The target is bacterial peptide methionine sulfoxide reductase MsrA.

Target sequence: MAIKQAVLAGGCFWGMEELFRKEPGVLDTEVGYTGGRNENPTYENHPGHAEALRISYDDTVTSYGRLLDFFFRIHDPTTINRQGNDVGSSYRSAIFYADDEQKQVADRLIEVTNAAKLYKKPVVTTLEPLRDFYPAEDYHQDYLQKHPGGYTCHYVRRAEPLLPGS

Starting nanobody, numbered sequentially rather than by an antibody scheme: ELQLVESGGGLVQAGGSLTVSCAASGFTISSYQMGWSRQAPGKERELVAGILRSGITLYADTVKGRFTISRDNAKNTLYLQMNSLKPEDTAMYYCARGFYLLSTGVRAYYWGQGTQVTVSG

Predicted starting complex, target first:
């Protein structure tokens, strides 16, 4: 099966979704909550969960490593429990790995990002096992498509890939 | 209130066809990644078919060419058309919202109650 999935948290999921939907090989995006405590999280009540993006991608066009490369180039992975003006554990930088292969690739991308010296501080992105993913409310899906002038703190910080040939 | 209600299961002869459906309420079906899973007695639940928000479909290798997932956005209903049924397709079939794949199987936050499909002969 050529379709794979990744679950990533890099701050407010509106901006994350808008940038990832444009990437080659990304077939679908879905915003939601994961990594926390309650079973029916909402925007107003999701203790311990991160705002996260589930990405469905064509692994003949892109790869998990290429998506993580982009992930590290669109958000600040050096701040604990915040992304820009969004403060709280909801906005932590996190990679929710589904298996050992994803965990190993994530470890590599963290090392590569640190070695590239794109940021003045070390990467603090957490590696968390993916358990359940809870889709966010309908109004959060495709938010910046519905509201083009809406809030985002995400932008491409570096055009060139971190990995050679990625 | 979020609900997923499966229907259309039943007994069918090997080689026959059956359509199961899943009526969704409390959310817009086209806004989410939707899927069908099945669980046979003593087996793990497995993803059979999925449909992405974009409309792109995916299938387990065991059902490719025989099963078709579709959705009717006006009726807010998900379908699974099953053709050329085999006894090994006998299982409880569950509708899922927001499925994702793990090495240990399929997960979802919301599962329906299921509809039984039994293939004899």

All structures and binding effects here are computed estimates that would need confirming at the bench.

The first design makes the change L102I in the binder's CDR3, and its predicted affinity about equals that of the starting sequence. L102 rests against target A98, while isoleucine only grazes target A98 and D99. Moving the branch point of the side chain loosens that contact at no clear cost, and the starting nanobody remains the parent sequence.

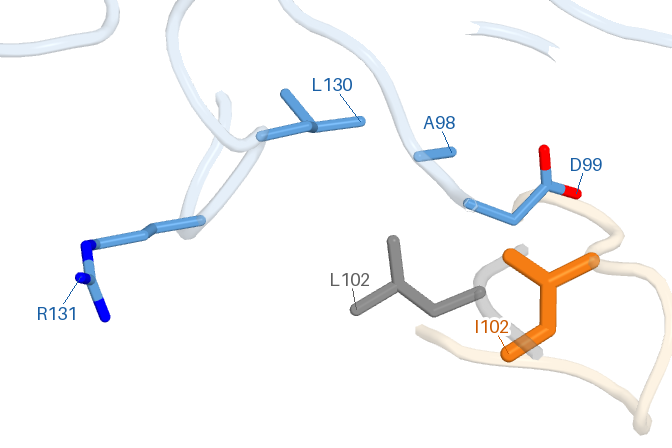
L102I near target A98, D99, L130 and R131, with the old side chain in gray, the new one in orange and target residues in blue. These views use one predicted model apiece and draw its polar contacts as dashes; the text counts only contacts that most of the models share.

According to the structural model, I56F in CDR2 leaves binding essentially unaffected. I56 lies against target L27. The larger phenylalanine also reaches target M1 and I3, and the backbone of binder S54 gains a hydrogen bond to target D28. These added contacts bring no evident benefit, so I56 stays.

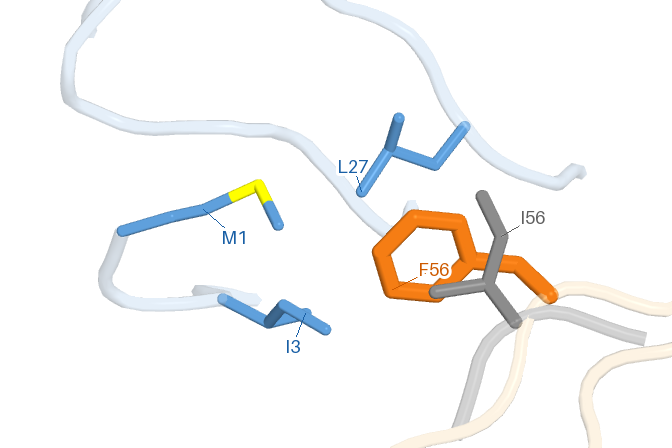
I56F beside target M1, I3 and L27.

The G98K variant, modelled in complex with the target, is seemingly a much weaker binder. In the parent sequence, the backbone of this CDR3 glycine hydrogen-bonds to target R54. With lysine, the binder cannot be placed reliably. A long, positive side chain may be both crowded here and repelled by the arginine. Glycine is kept.

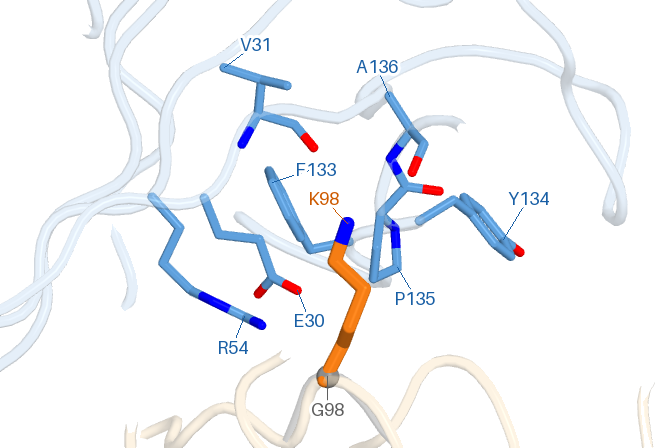
G98K laid onto the parent sequence's pose, near target E30, R54, F133 and P135.

The predicted affinity with Y110H, at the end of CDR3, roughly matches that of the parent sequence. Y110 hydrogen-bonds to target N40, a loop residue, whereas histidine makes no lasting contact. That bond appears to contribute little, perhaps because water can replace it. The change is not adopted.

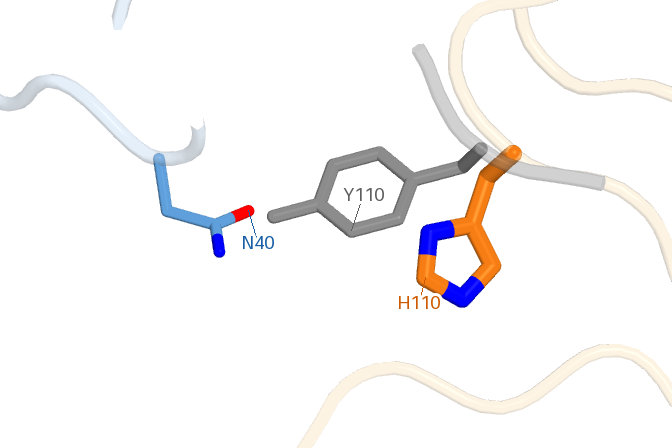
Y110H beside target N40.

In the model, L101S in CDR3 decreases binding to the target. L101 uses its backbone to hydrogen-bond to Q5 on a target strand, and the serine variant has no well-defined binding position. Serine offers the same backbone groups, so the leucine side chain probably helps hold the loop where that bond can form. L101 stays.

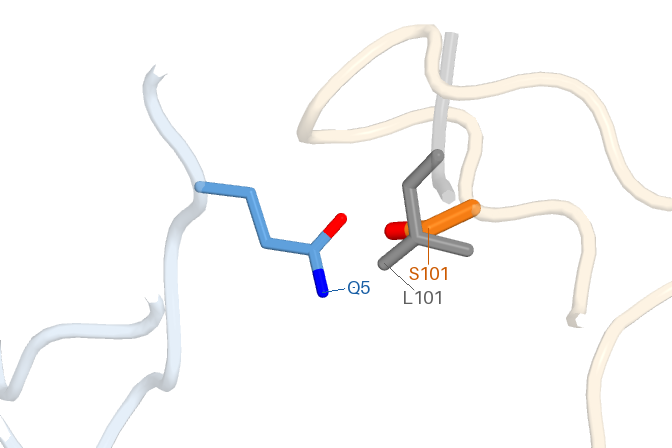
L101S beside target Q5.

Modelled against the target, the L101H variant seems a weaker binder than the parent sequence. Again the placement is too uncertain to tell whether the backbone bond to target Q5 survives. Histidine is much larger than serine, which suggests that bulk alone cannot stand in for leucine's nonpolar character and shape. Leucine is retained.

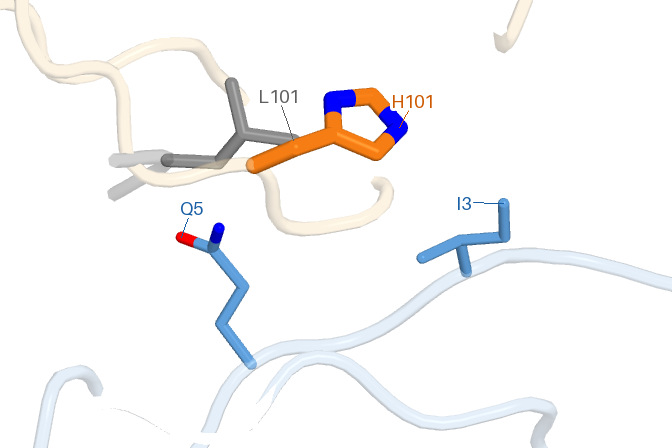
L101H near target I3 and Q5.

The predicted affinity conferred by Y109F in CDR3 exceeds that of the parent sequence. Y109 only brushes target E39, F133 and Y134, while phenylalanine settles against target loop residues R131 and D132. Binder L101 also gains contact with target M1. With no hydroxyl to keep solvated, the ring may lie more easily along the nonpolar parts of those charged side chains. Y109F is carried forward.

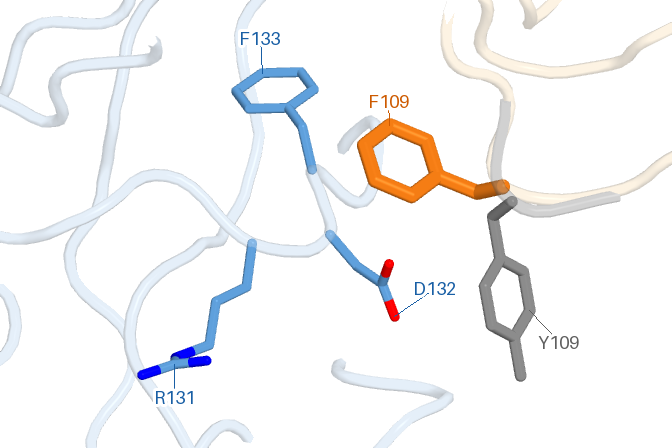
Y109F near target R131, D132 and F133, with the old binder laid onto the new pose.

According to the structural model, L52Y in CDR2 sharply decreases binding. L52 sits against D28 on a target strand, and with tyrosine no dependable complex emerges. The longer, rigid side chain plausibly needs more room than this spot offers, so L52 is kept.

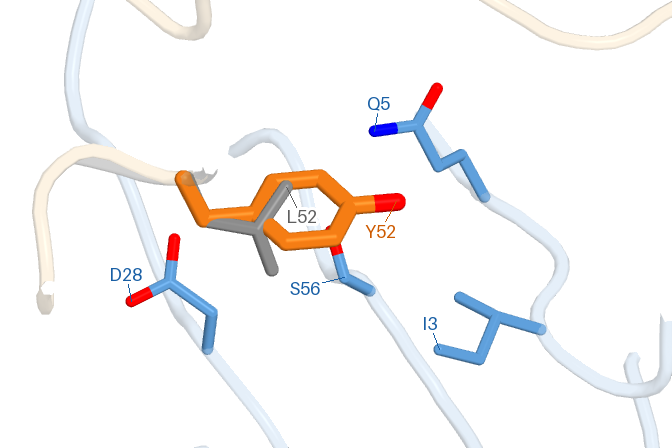
L52Y laid onto the parent sequence's pose, near target I3, Q5, D28 and S56.

The Y100I variant, modelled in the complex, is seemingly a stronger binder. In the current parent sequence, Y100 in CDR3 hydrogen-bonds to the backbone of target Q5 and touches target Q5, V7, A98 and L130. Isoleucine gives up the hydrogen bond and the V7 contact but keeps the rest. Meanwhile, binder L101 gains contact with target K4 and Q5, and binder T104 forms a hydrogen bond to target D99. The smaller hydrophobic side chain may let the rest of the loop seat better, outweighing its own losses. Y100I joins the parent sequence.

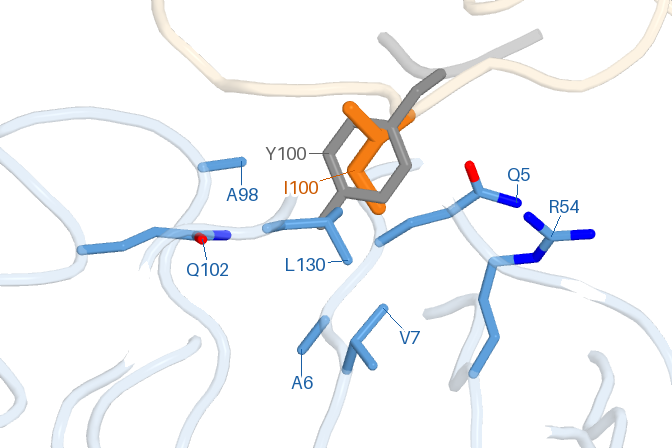
Y100I among target Q5, V7, A98 and L130.

With S103E in CDR3, computed affinity rises above that of the parent sequence. S103 hydrogen-bonds to E101 on a target helix. Glutamate instead lies along target K4 and Y57, and hydrogen-bonds to Y57 and to the backbone of target Y64. Its extra length probably reaches partners that serine cannot, and the nearby lysine may make the negative charge easier to accommodate. The change is kept.

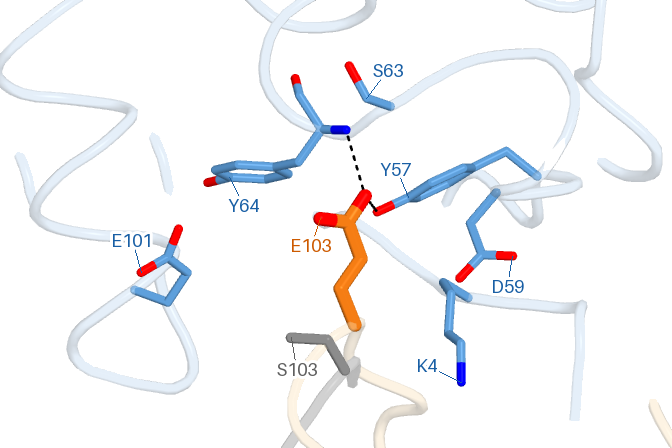
S103E near target K4, Y57, Y64 and E101.

The model has T104S in CDR3 leaving binding about where it was. T104 hydrogen-bonds to target D99 and leans on target E101. Serine keeps the bond but loses the E101 contact, while binder I100 picks up contact with target A98. The shared hydroxyl looks like the useful part of the side chain. With no clear gain, T104 stays.

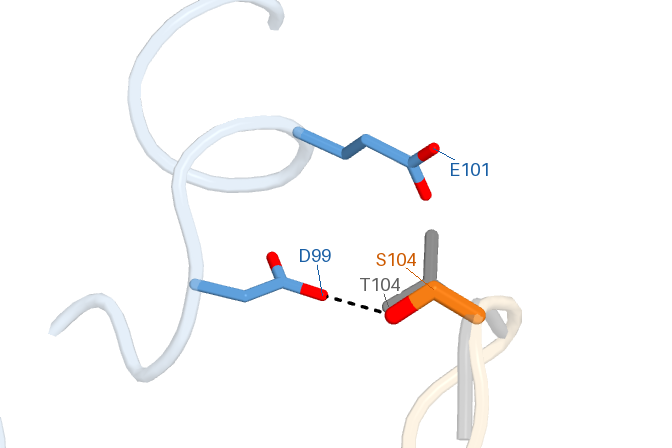
T104S beside target D99 and E101.

In the modelled complex, the CDR1 variant Q33T appears to bind more weakly. Q33 hydrogen-bonds to target Q5 and rests against target R54. Threonine bonds to R54 instead, and binder L52 regains contact with target D28. The shorter side chain probably cannot span the gap to Q5, and the new contacts do not seem to compensate. Q33 is retained.

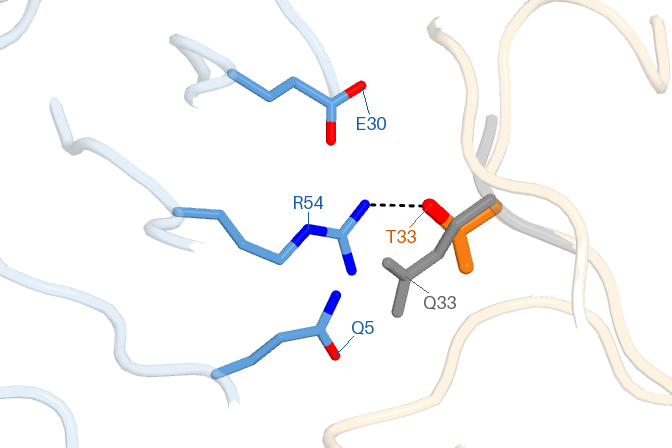
Q33T near target Q5, E30 and R54.

The predicted affinity conferred by E103G trails that of the parent sequence. Glycine only skims target I3 and K4, giving up the glutamate's close fit against K4 and Y57 and its hydrogen bonds to Y57 and the Y64 backbone. Binder T104 also loses target D99 and E101, and binder F109 trades target L130 for D132. The glutamate thus seems to help position its neighbours, and it stays.

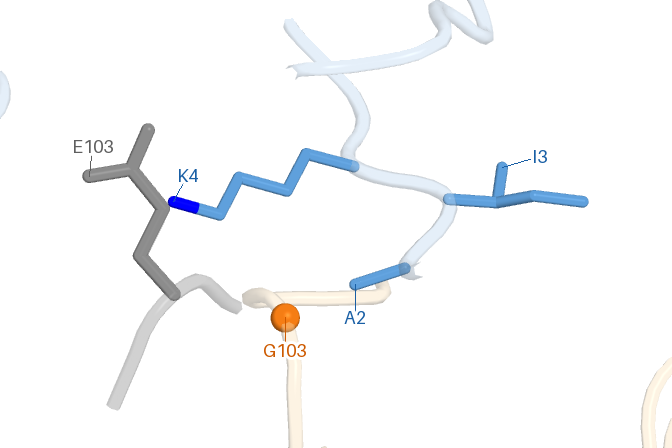
E103G near target A2, I3 and K4, with the old binder laid onto the new pose.

According to the structural model, S31Y in CDR1 decreases binding. S31 has only glancing contact with target E30 and P135. Tyrosine presses against target D138 and Q141, and the binder shifts. Binder T28 gains hydrogen bonds to target D138, and binder Y32 bonds to the backbone of target A136. However, binder R53 loses contact with target E30 and Q141, including its salt bridge to E30. Making room for the ring may cost more than the new bonds return, so S31 is kept.

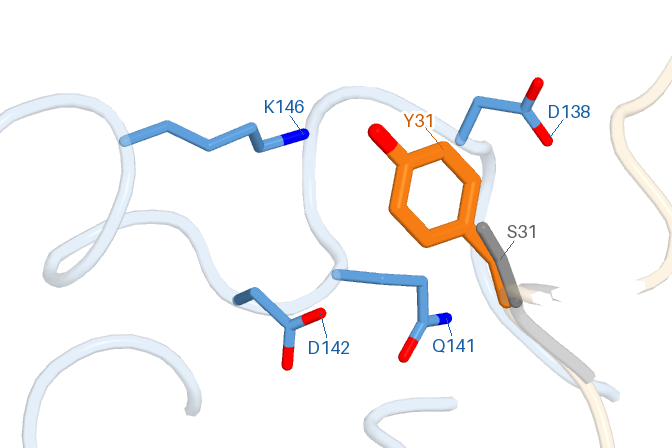
S31Y near target D138, Q141, D142 and K146, with the old binder laid onto the new pose.

The CDR3 variant A108F, modelled with the target, is seemingly a stronger binder. Neither alanine nor phenylalanine makes a stable contact with the target, and binder R53 loses its salt bridge to target E30, so the contacts do not explain the gain. An effect on the loop's own shape is possible, but that is a guess. A108F is carried forward.

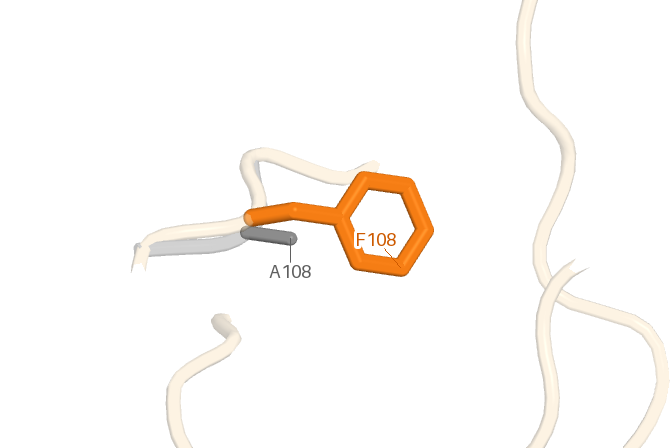
A108F, with no target residue close enough to be drawn.

When E103G is repeated with F108 present, its computed affinity falls below that of the new parent sequence. The hydrogen bonds to target Y57 and the Y64 backbone disappear, leaving a faint touch on target K4, and binder T104 again loses its bond to target D99. Glycine does remove a negative charge that sits close to target E101, but any relief from repulsion is apparently worth less than the lost bonds. E103 stays.

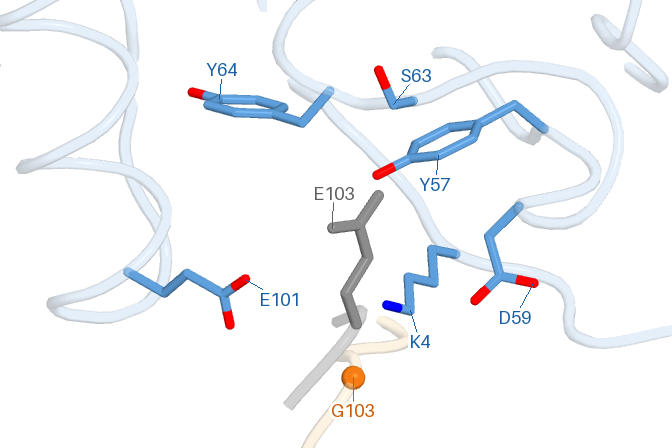
E103G near target K4, Y57, Y64 and E101.

In the model, L101N greatly decreases binding. L101 now lies along target I3, K4 and Q5, and its backbone hydrogen-bonds to Q5, including a main-chain pairing. Asparagine leaves the binder without a trustworthy placement. It is close to leucine in size but polar, so together with serine and histidine it points to a need for a hydrophobic side chain here. Leucine is kept.

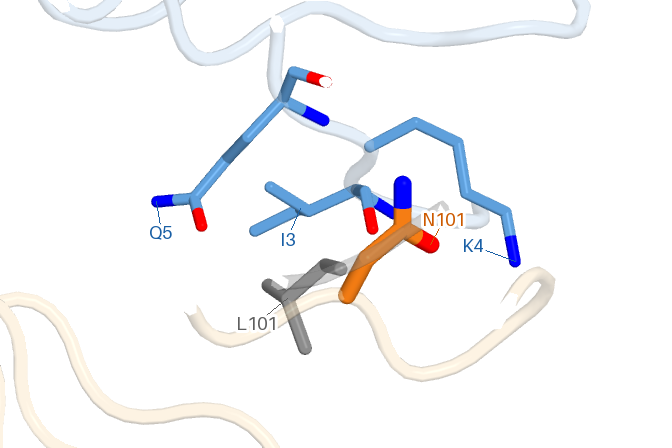
L101N laid onto the parent sequence's pose, beside target I3, K4 and Q5.

The CDR2 variant S54G, modelled in complex with the target, looks like a weaker binder. S54 hydrogen-bonds to target D28, which glycine hardly reaches. Losing a hydroxyl that suits the carboxylate is the simplest explanation, though added loop flexibility could contribute. S54 is retained.

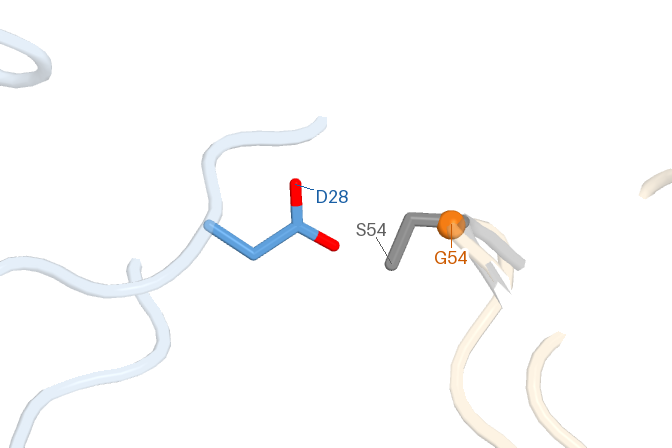
S54G beside target D28.

The best design overall combines Y100I, S103E, A108F and Y109F, all in CDR3. It is predicted to bind far better than the starting nanobody, and its interface is modelled with confidence.

Final sequence: ELQLVESGGGLVQAGGSLTVSCAASGFTISSYQMGWSRQAPGKERELVAGILRSGITLYADTVKGRFTISRDNAKNTLYLQMNSLKPEDTAMYYCARGFILLETGVRFFYWGQGTQVTVSG

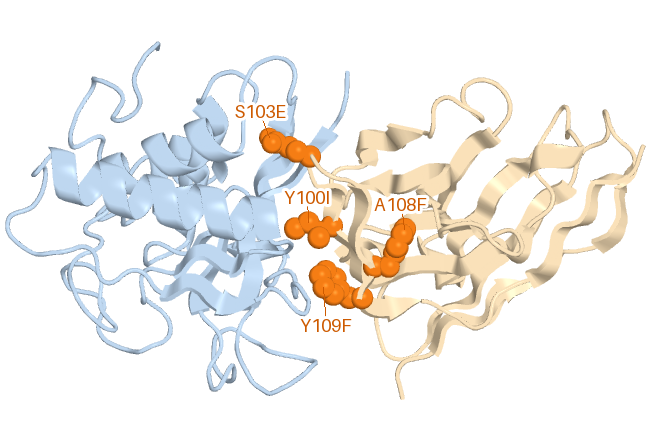
The whole final complex, with the target in pale blue, the binder in pale orange and the side chains that differ from the start as orange spheres.

For this target, the predictions favor a CDR3 seated along the strand from target I3 to Q5. That calls for a compact hydrophobic residue at binder position 100, against target Q5 and L130, and leucine at 101, with its backbone paired to Q5. Glutamate at binder position 103 supplies the reach to bond with target Y57 and the Y64 backbone, and either threonine or serine at 104 serves target D99. Phenylalanine is favored at binder position 109, against target L130 and R131, and at 108 for reasons the contacts leave open. Outside CDR3, the predictions favor keeping binder Q33 and S54 as hydrogen-bond partners for target Q5 and D28. The final model also has salt bridges from binder R53 to target D138 and from binder R97 to target D132, though no change tests them directly.

The changes to avoid, by these predictions, are polar residues at binder position 101, lysine at 98, tyrosine at 31 or 52, and shorter side chains at 33, 54 or 103. The changes tried at binder positions 56, 102 and 110 make little predicted difference. Since extra contacts at one residue do not reliably improve modelled binding, judge each change by what happens across the whole interface.